The target is a hemerythrin-like domain-containing protein from Rhodanobacter denitrificans. Its site is a mostly helical surface, where glycines and alanines lie among larger hydrophobic side chains and several arginines.

Target sequence: MKLTALLRDQHVRMHRLLAEVQQLGIRKEAGRERLRQLRALIVEHLRHEDAEFYPALQRNAATQELAHTYANEMRQLSAEILGFFDTWQHGGDTLAFGRHYGRLLGLLNRRWAGEEIRLYPAYDQHCRRSDAA

The starting design, an 86-residue minibinder: MEIDFEKIEKYKSPEGDYYYFYSLQKDFIMEAARKAGGNAGEEEINKGIEALRDYLKELLEKHSDYFSKEELEVLKEAIEFFEKEL

Here is the predicted structure of the unmutated complex.
């Protein structure tokens, strides 16, 4: 499997888990479990990006500036994402959760769209790895 | 702009969580990217967000009766959020 295919598949799974959290809510243990699963998947996704994806983009002159921009933004966004999960993983007020979760969705959707529209195609065009990862 | 209440209902939570206005964002971004073809970039992401902001404003201006008081509060918050993203 190509690295970008793995990363896109993780986005599909993250969107599915987001929808499950939305459907279940945080008052139910099942919803909180989905939230923890989503956190774990995001951490795994970031690990793949940091270990393989960004280094390859940064080594290539055609993609290094794009990678620098996206990597800097991701470091700040990672703190907000993980802080969100730390805030809500044990439940809390459902209205406050929903408002915070909505804003997090806005940040994630913008980021993931940028990756899929711009960053992943640039990787496939200039940096493509063998499917060993 | 055409309002699609079926799509809005798809994103609503049965527990009454109010974040579904944000869930529309990916659809609007991907539509803007599709229109740009193979050269979509950050400008197309911004165009999608702008289209969503305008869609939400139309919901507030012309369809407020569809939503509860709490949903209208979140709708206004979502509009403000997307204004900041632009």
């Amino acid at each position: 499997m190509k690295l970008t295919a793995l990363l896109r598949d993780q986005h599909v799974r993250m969107h599915r888990l987001l929808a499950e959290v939305q459907q279940l809510g945080i008052r139910k243990e099942a919803g909180r479990e989905r939230l923890r699963q989503l956190r774990a998947l995001i951490v795994e996704h970031l690990r793949h990006e940091d270990a393989e994806f960004y280094p390859a983009l940064q080594r290539n002159a055609a993609t290094q500036e794009l990678a620098h921009t996206y990597a800097n933004e991701m470091r700040q966004l990672s703190a907000e994402i993980l802080g969100f999960f730390d805030t809500w993983q044990h439940g809390g007020d459902t209205l406050a959760f929903g408002r915070h979760y909505g804003r997090l969705l806005g940040l994630l959707n913008r980021r993931w769209a940028g990756e899929e529209i711009r960053l992943y195609p640039a990787y496939d065009q200039h940096c493509r790895r063998s499917d060993a990862a | 702009m055409e309002i699609d209440f079926e799509k809005i209902e798809k994103y609503k939570s049965p527990e009454g969580d109010y974040y579904y206005f944000y869930s529309l964002q990916k659809d609007f971004i991907m539509e803007a990217a599709r229109k740009a073809g193979g050269n979509a970039g950050e400008e197309e992401i911004n165009k999608g967000i702008e289209a969503l902001r305008d869609y939400l404003k139309e919901l507030l201006e012309k369809h407020s009766d569809y939503f509860s008081k709490e949903e209208l509060e979140v709708l206004k918050e979502a509009i403000e959020f997307f204004e900041k993203e632009l």

Every structure and outcome here is computed, and none comes from a binding experiment. Each variant makes one substitution in the parent, the best binder design so far.

## Variant 1: K26W

Problem: Lys26, in the binder's second helix, becomes tryptophan. What happens?

Solution: Predicted affinity increases, and this variant becomes the parent. The lysine touches and hydrogen-bonds to target His15. Tryptophan gives up the bond but lies against target His15, Asn109, Trp112, Ala113 and Glu116, so its broad ring probably helps by burying more surface. Binder Met30 and Ile45 also gain contacts, with target Ala113 and Ile117 respectively.

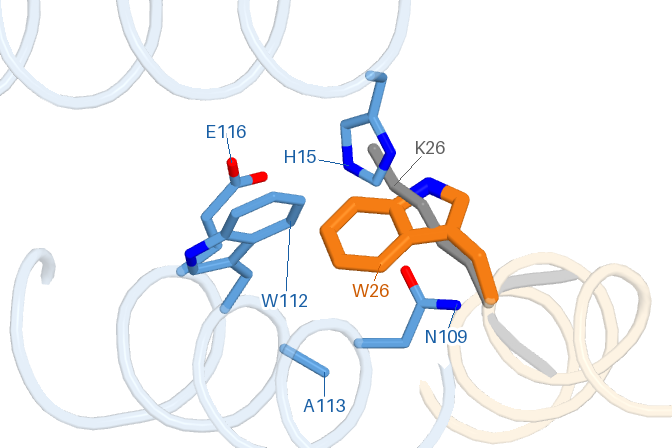
K26W, old side chain in gray and new in orange, with target His15, Asn109, Trp112, Ala113 and Glu116 in blue. These views use one predicted model apiece and draw its polar contacts as dashes; the description keeps to bonds found in a majority of the models.

## Variant 2: A40I

Problem: What does isoleucine do in place of Ala40, in a binder loop?

Solution: Predicted affinity decreases sharply, so alanine stays. Alanine only grazes target Ile117, whereas isoleucine rests against it. The added contact does not explain the loss; perhaps the loop accommodates a branched side chain poorly.

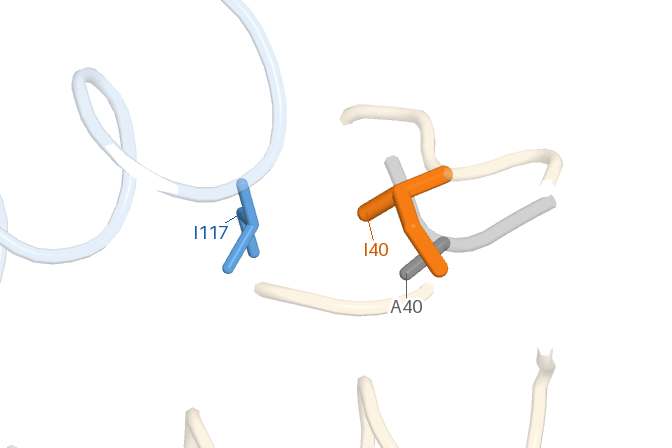
A40I beside target Ile117.

## Variant 3: Y19W

Problem: How does tryptophan compare with Tyr19 in the binder's second helix?

Solution: Predicted affinity is about the same, and the parent stands. Both rings touch target Gln22, Gly98 and Tyr101. Tryptophan trades target Gly102 and a hydrogen bond to the Gln22 backbone for Phe97 and Leu105, changes that may cancel.

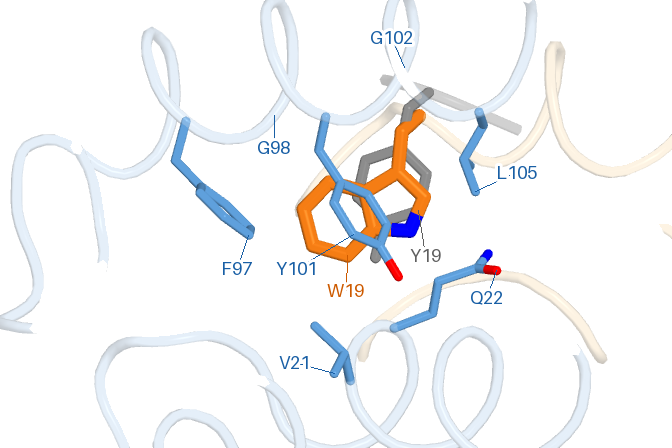
Y19W among target Gln22, Phe97, Gly98, Tyr101, Gly102 and Leu105.

## Variant 4: E85M

Problem: Glu85, in the binder's fourth helix, becomes methionine. What follows?

Solution: Predicted affinity barely moves, so glutamate remains. A salt bridge to target Arg110 gives way to packing against target Gly106, Leu107 and Arg110, while binder Ile49 loses touch with that arginine. The new packing seems to offset the losses.

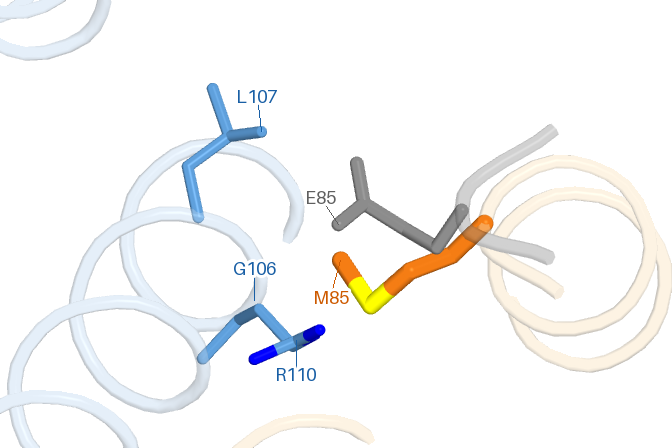
E85M with target Gly106, Leu107 and Arg110.

## Variant 5: E15D

Problem: What if Glu15, in the binder's second helix, shortens to aspartate?

Solution: There is little change in predicted affinity, and the parent is kept. Glutamate touches target Gly25. Aspartate does too, and adds contact with target Thr94, a hydrogen bond to the Ile26 backbone and a salt bridge with Arg27. Such polar contacts may only repay the cost of displacing water.

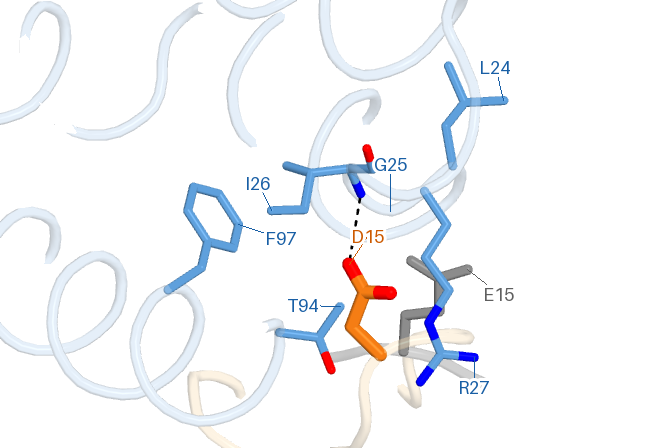
E15D near target Gly25, Ile26, Arg27 and Thr94.

## Variant 6: G41I

Problem: How does the binder respond to isoleucine in place of its loop residue Gly41?

Solution: A large decrease in predicted affinity leaves the parent in place. Either residue merely brushes target Ile117 and Arg118, though binder Tyr22 loses contact with target Leu105. Glycine allows backbone angles that isoleucine cannot easily adopt, so loop strain is a plausible cause.

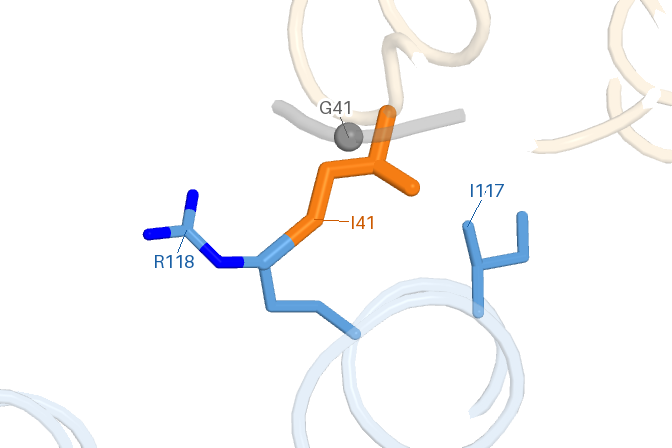
G41I near target Ile117 and Arg118.

## Variant 7: Q25F

Problem: Phenylalanine replaces Gln25 in the binder's second helix. What is the effect?

Solution: Predicted affinity decreases greatly, and glutamine is retained. It sits against target Gly106 and Asn109 and hydrogen-bonds to the Gly106 backbone, a bond phenylalanine's side chain cannot make. The variant cannot be placed reliably on the target, so its contacts are unknown.

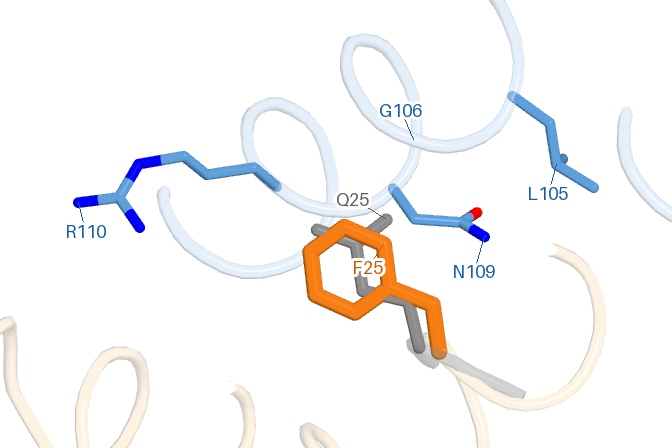
Q25F with target Leu105, Gly106, Asn109 and Arg110.

## Variant 8: Y22F

Problem: What happens when Tyr22, in the binder's second helix, becomes phenylalanine?

Solution: Predicted affinity holds roughly steady, and the parent stays. Both rings cover target Gly102, Arg103 and Leu105, which suggests that the hydroxyl contributes little.

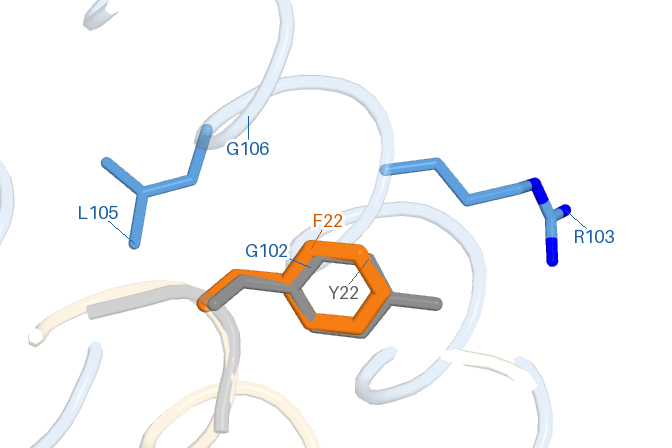
Y22F against target Gly102, Arg103 and Leu105.

## Variant 9: A33W

Problem: How does tryptophan fare in place of Ala33 in the binder's second helix?

Solution: Predicted affinity decreases, so the substitution is dropped. Like alanine, tryptophan reaches only target Ile117. Meanwhile binder Ile45 loses that same partner and binder Phe81 loses target Leu107, hinting that the bulk disturbs packing elsewhere.

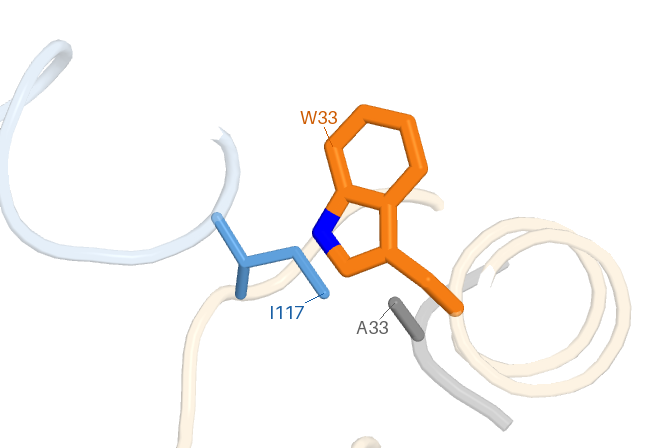
A33W beside target Ile117.

## Variant 10: Y19N

Problem: What does asparagine do in place of the binder's second-helix Tyr19?

Solution: Predicted affinity is essentially unchanged, and tyrosine stays. Asparagine hydrogen-bonds to target Gln22 and still touches Gln22, Gly98 and Tyr101, though not Gly102. Binder Asp17 also comes to meet target Gly98. An aromatic ring appears dispensable here.

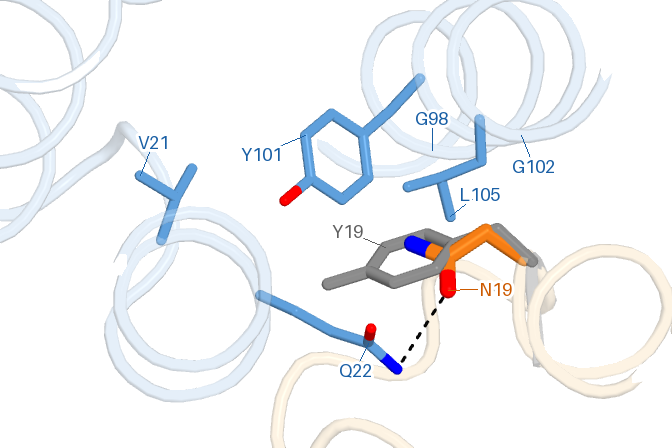
Y19N among target Gln22, Gly98, Tyr101 and Gly102.

## Variant 11: I29L

Problem: Ile29, in the binder's second helix, becomes its isomer leucine. What results?

Solution: The result is a decrease in predicted affinity, so isoleucine remains. Leucine keeps the contact with target Ala113 and adds Asn109, but binder Ile45 parts from target Ile117. Moving the branch point may unsettle the surrounding fit.

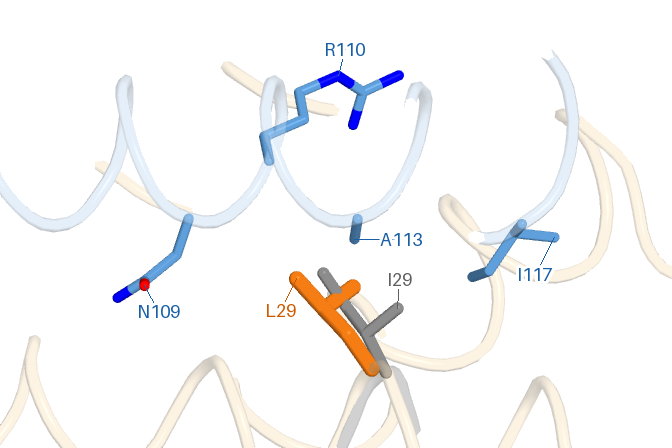
I29L with target Asn109, Ala113 and Ile117.

## Variant 12: E85Q

Problem: How does glutamine compare with Glu85 in the binder's fourth helix?

Solution: The two are about level in predicted affinity, and the parent is kept. The salt bridge to target Arg110 becomes a hydrogen bond, and binder Tyr22 loses target Leu105. Together with E85M, this suggests that the negative charge is optional.

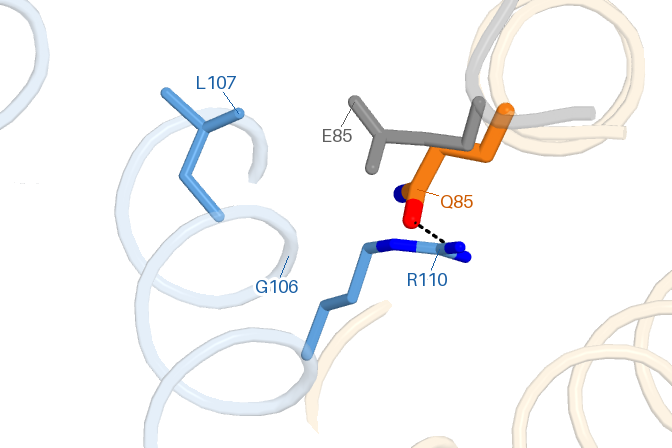
E85Q with target Gly106, Leu107 and Arg110.

## Variant 13: Q25R

Problem: What if arginine replaces Gln25 in the binder's second helix?

Solution: Predicted affinity decreases steeply, and the variant is set aside. No trustworthy arrangement of the complex emerges. Arginine can donate hydrogen bonds, but it may be too long to reproduce glutamine's bond to the target Gly106 backbone, and target Arg110 may repel it.

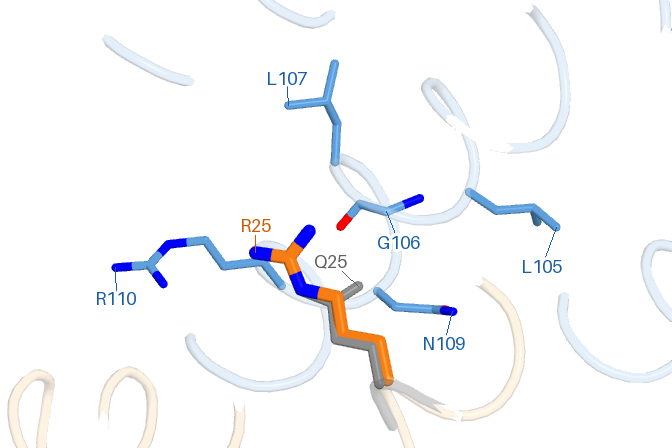
Q25R with target Gly106, Asn109 and Arg110.

## Variant 14: M30R

Problem: Met30, in the binder's second helix, becomes arginine. How does the design fare?

Solution: Its predicted affinity decreases, so methionine stays. Methionine lies on target Ala113 and Ile117, whereas arginine finds no lasting partner, probably because a charge suits this nonpolar patch poorly. New contacts elsewhere, including binder Ile45 with target Ala113, do not make up the difference.

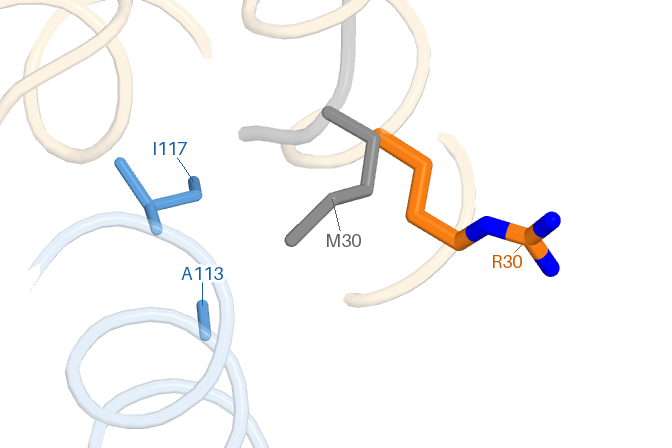
M30R near target Ala113 and Ile117.

## Variant 15: F81Y

Problem: What comes of changing Phe81, in the binder's fourth helix, to tyrosine?

Solution: Predicted affinity stays much the same, and the parent carries on. Both rings meet target Arg103 and Gly106. Packing against target Leu107 is replaced by a hydrogen bond to its backbone, apparently an even exchange.

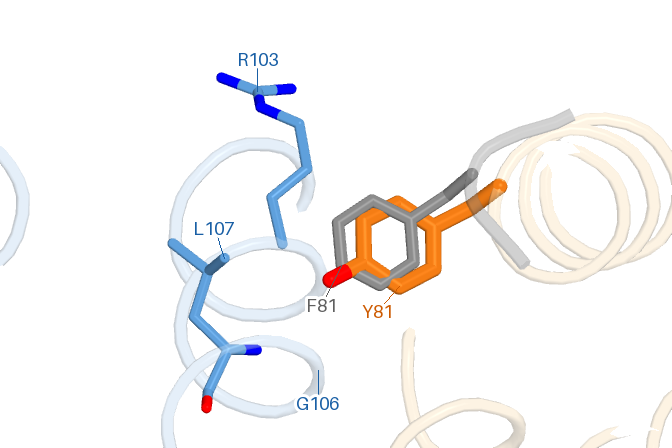
F81Y against target Arg103, Gly106 and Leu107.

## Variant 16: I49L

Problem: Leucine replaces Ile49 in the binder's third helix. What is the outcome?

Solution: Predicted affinity decreases, and isoleucine is kept. Both side chains lean on target Arg110, so the contacts leave the difference unexplained.

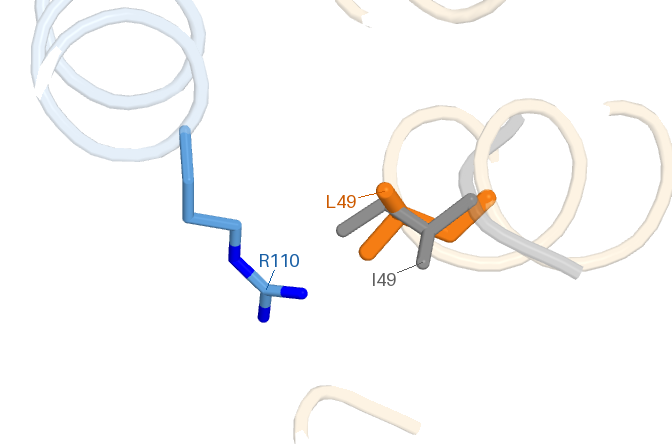
I49L beside target Arg110.

## Variant 17: E15L

Problem: What happens when Glu15, in the binder's second helix, becomes leucine?

Solution: Predicted affinity increases greatly, and this variant, which also carries K26W, becomes the parent. Glutamate touches target Gly25, whereas leucine settles against target Gln22 and Phe97. Since aspartate's extra polar contacts brought no gain, burying a nonpolar side chain beside that aromatic ring is a likely benefit.

The interface also shifts. Binder Pro14 and Tyr18 gain target Leu95 and Gly98 respectively, and binder Tyr11 swaps its backbone hydrogen bond to target Gln22 for packing. Binder Tyr19 leaves target Gly98, and binder Gln25 stops packing against target Gly106 but keeps its hydrogen bond.

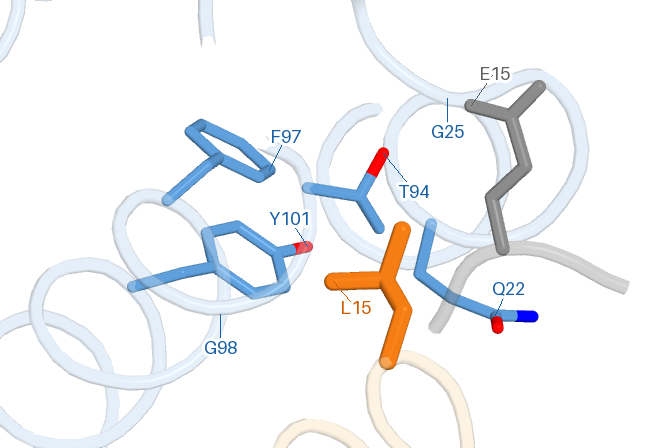
E15L, with the old binder laid onto the new pose, near target Gln22, Gly25 and Phe97.

## Variant 18: Q25F

Problem: With Leu15 now in the binder, what does phenylalanine do in place of its second-helix Gln25?

Solution: Predicted affinity again decreases sharply, so glutamine stays. In this parent it touches target Arg110 and bonds to the Gly106 backbone. Phenylalanine contacts target Gly106, Asn109 and Arg110 but forfeits the bond. Elsewhere, binder Tyr22 gains a backbone hydrogen bond to target Asn109, binder Phe81 regains target Leu107, and binder Pro14 loses target Leu95. Added packing seems a poor substitute for glutamine's size and polar fit.

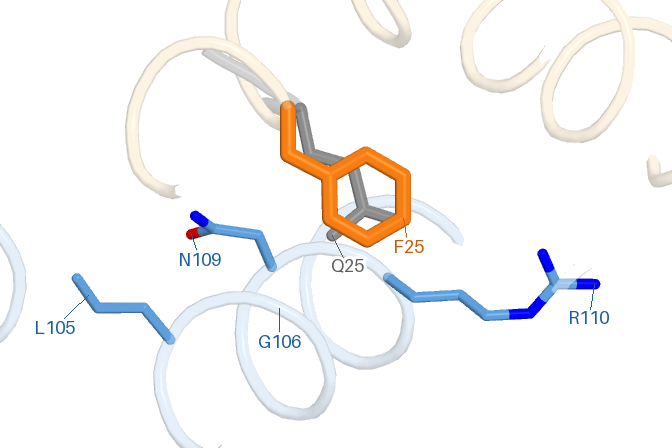
Q25F against target Gly106, Asn109 and Arg110.

## Variant 19: E77A

Problem: Glu77, in the binder's fourth helix, becomes alanine. What follows?

Solution: Predicted affinity hardly changes, and the parent is retained. The salt bridge to target Arg99 disappears, and alanine makes no persistent contact in its place. The bridge may be worth little because water competes for both charges.

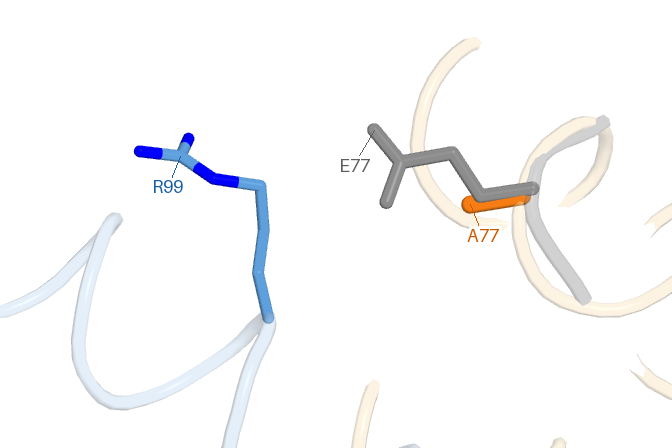
E77A near target Arg99.

## What the target wants

The best design is variant 17, whose K26W and E15L substitutions put its predicted affinity far above that of the start. Its interface is modelled with confidence.

Final sequence: MEIDFEKIEKYKSPLGDYYYFYSLQWDFIMEAARKAGGNAGEEEINKGIEALRDYLKELLEKHSDYFSKEELEVLKEAIEFFEKEL

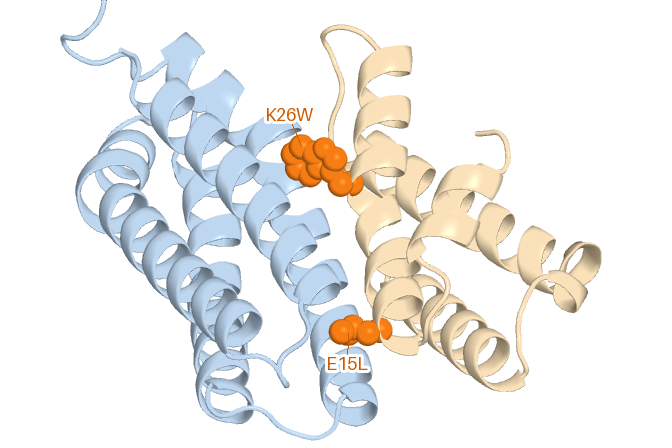
The final complex, with the target in pale blue, the binder in pale orange and the side chains from E15L and K26W as orange spheres.

The predictions favor an interface carried mainly by the binder's second helix. It benefits from a nonpolar leucine at position 15, against target Gln22 and Phe97, and a broad tryptophan at 26, spanning target His15, Trp112 and their neighbors. Between them, binder Gln25 bonds to the target Gly106 backbone and is strongly preferred to phenylalanine or arginine. The patch at target Ala113 and Ile117 favors the binder's hydrophobic Ile29 and Met30 and its small Ala33, while binder Ile49, from the third helix, suits target Arg110.

The predictions are more tolerant at binder positions 19, 22, 77, 81 and 85. Position 19 accepts tryptophan or asparagine, 22 and 81 accept either phenylalanine or tyrosine, and the salt bridges at 77 and 85 can each be given up singly. What they disfavor in the binder is isoleucine at loop positions 40 and 41, a large ring at 33, a positive charge at 30, leucine at 29 or 49, and a larger side chain in place of Gln25.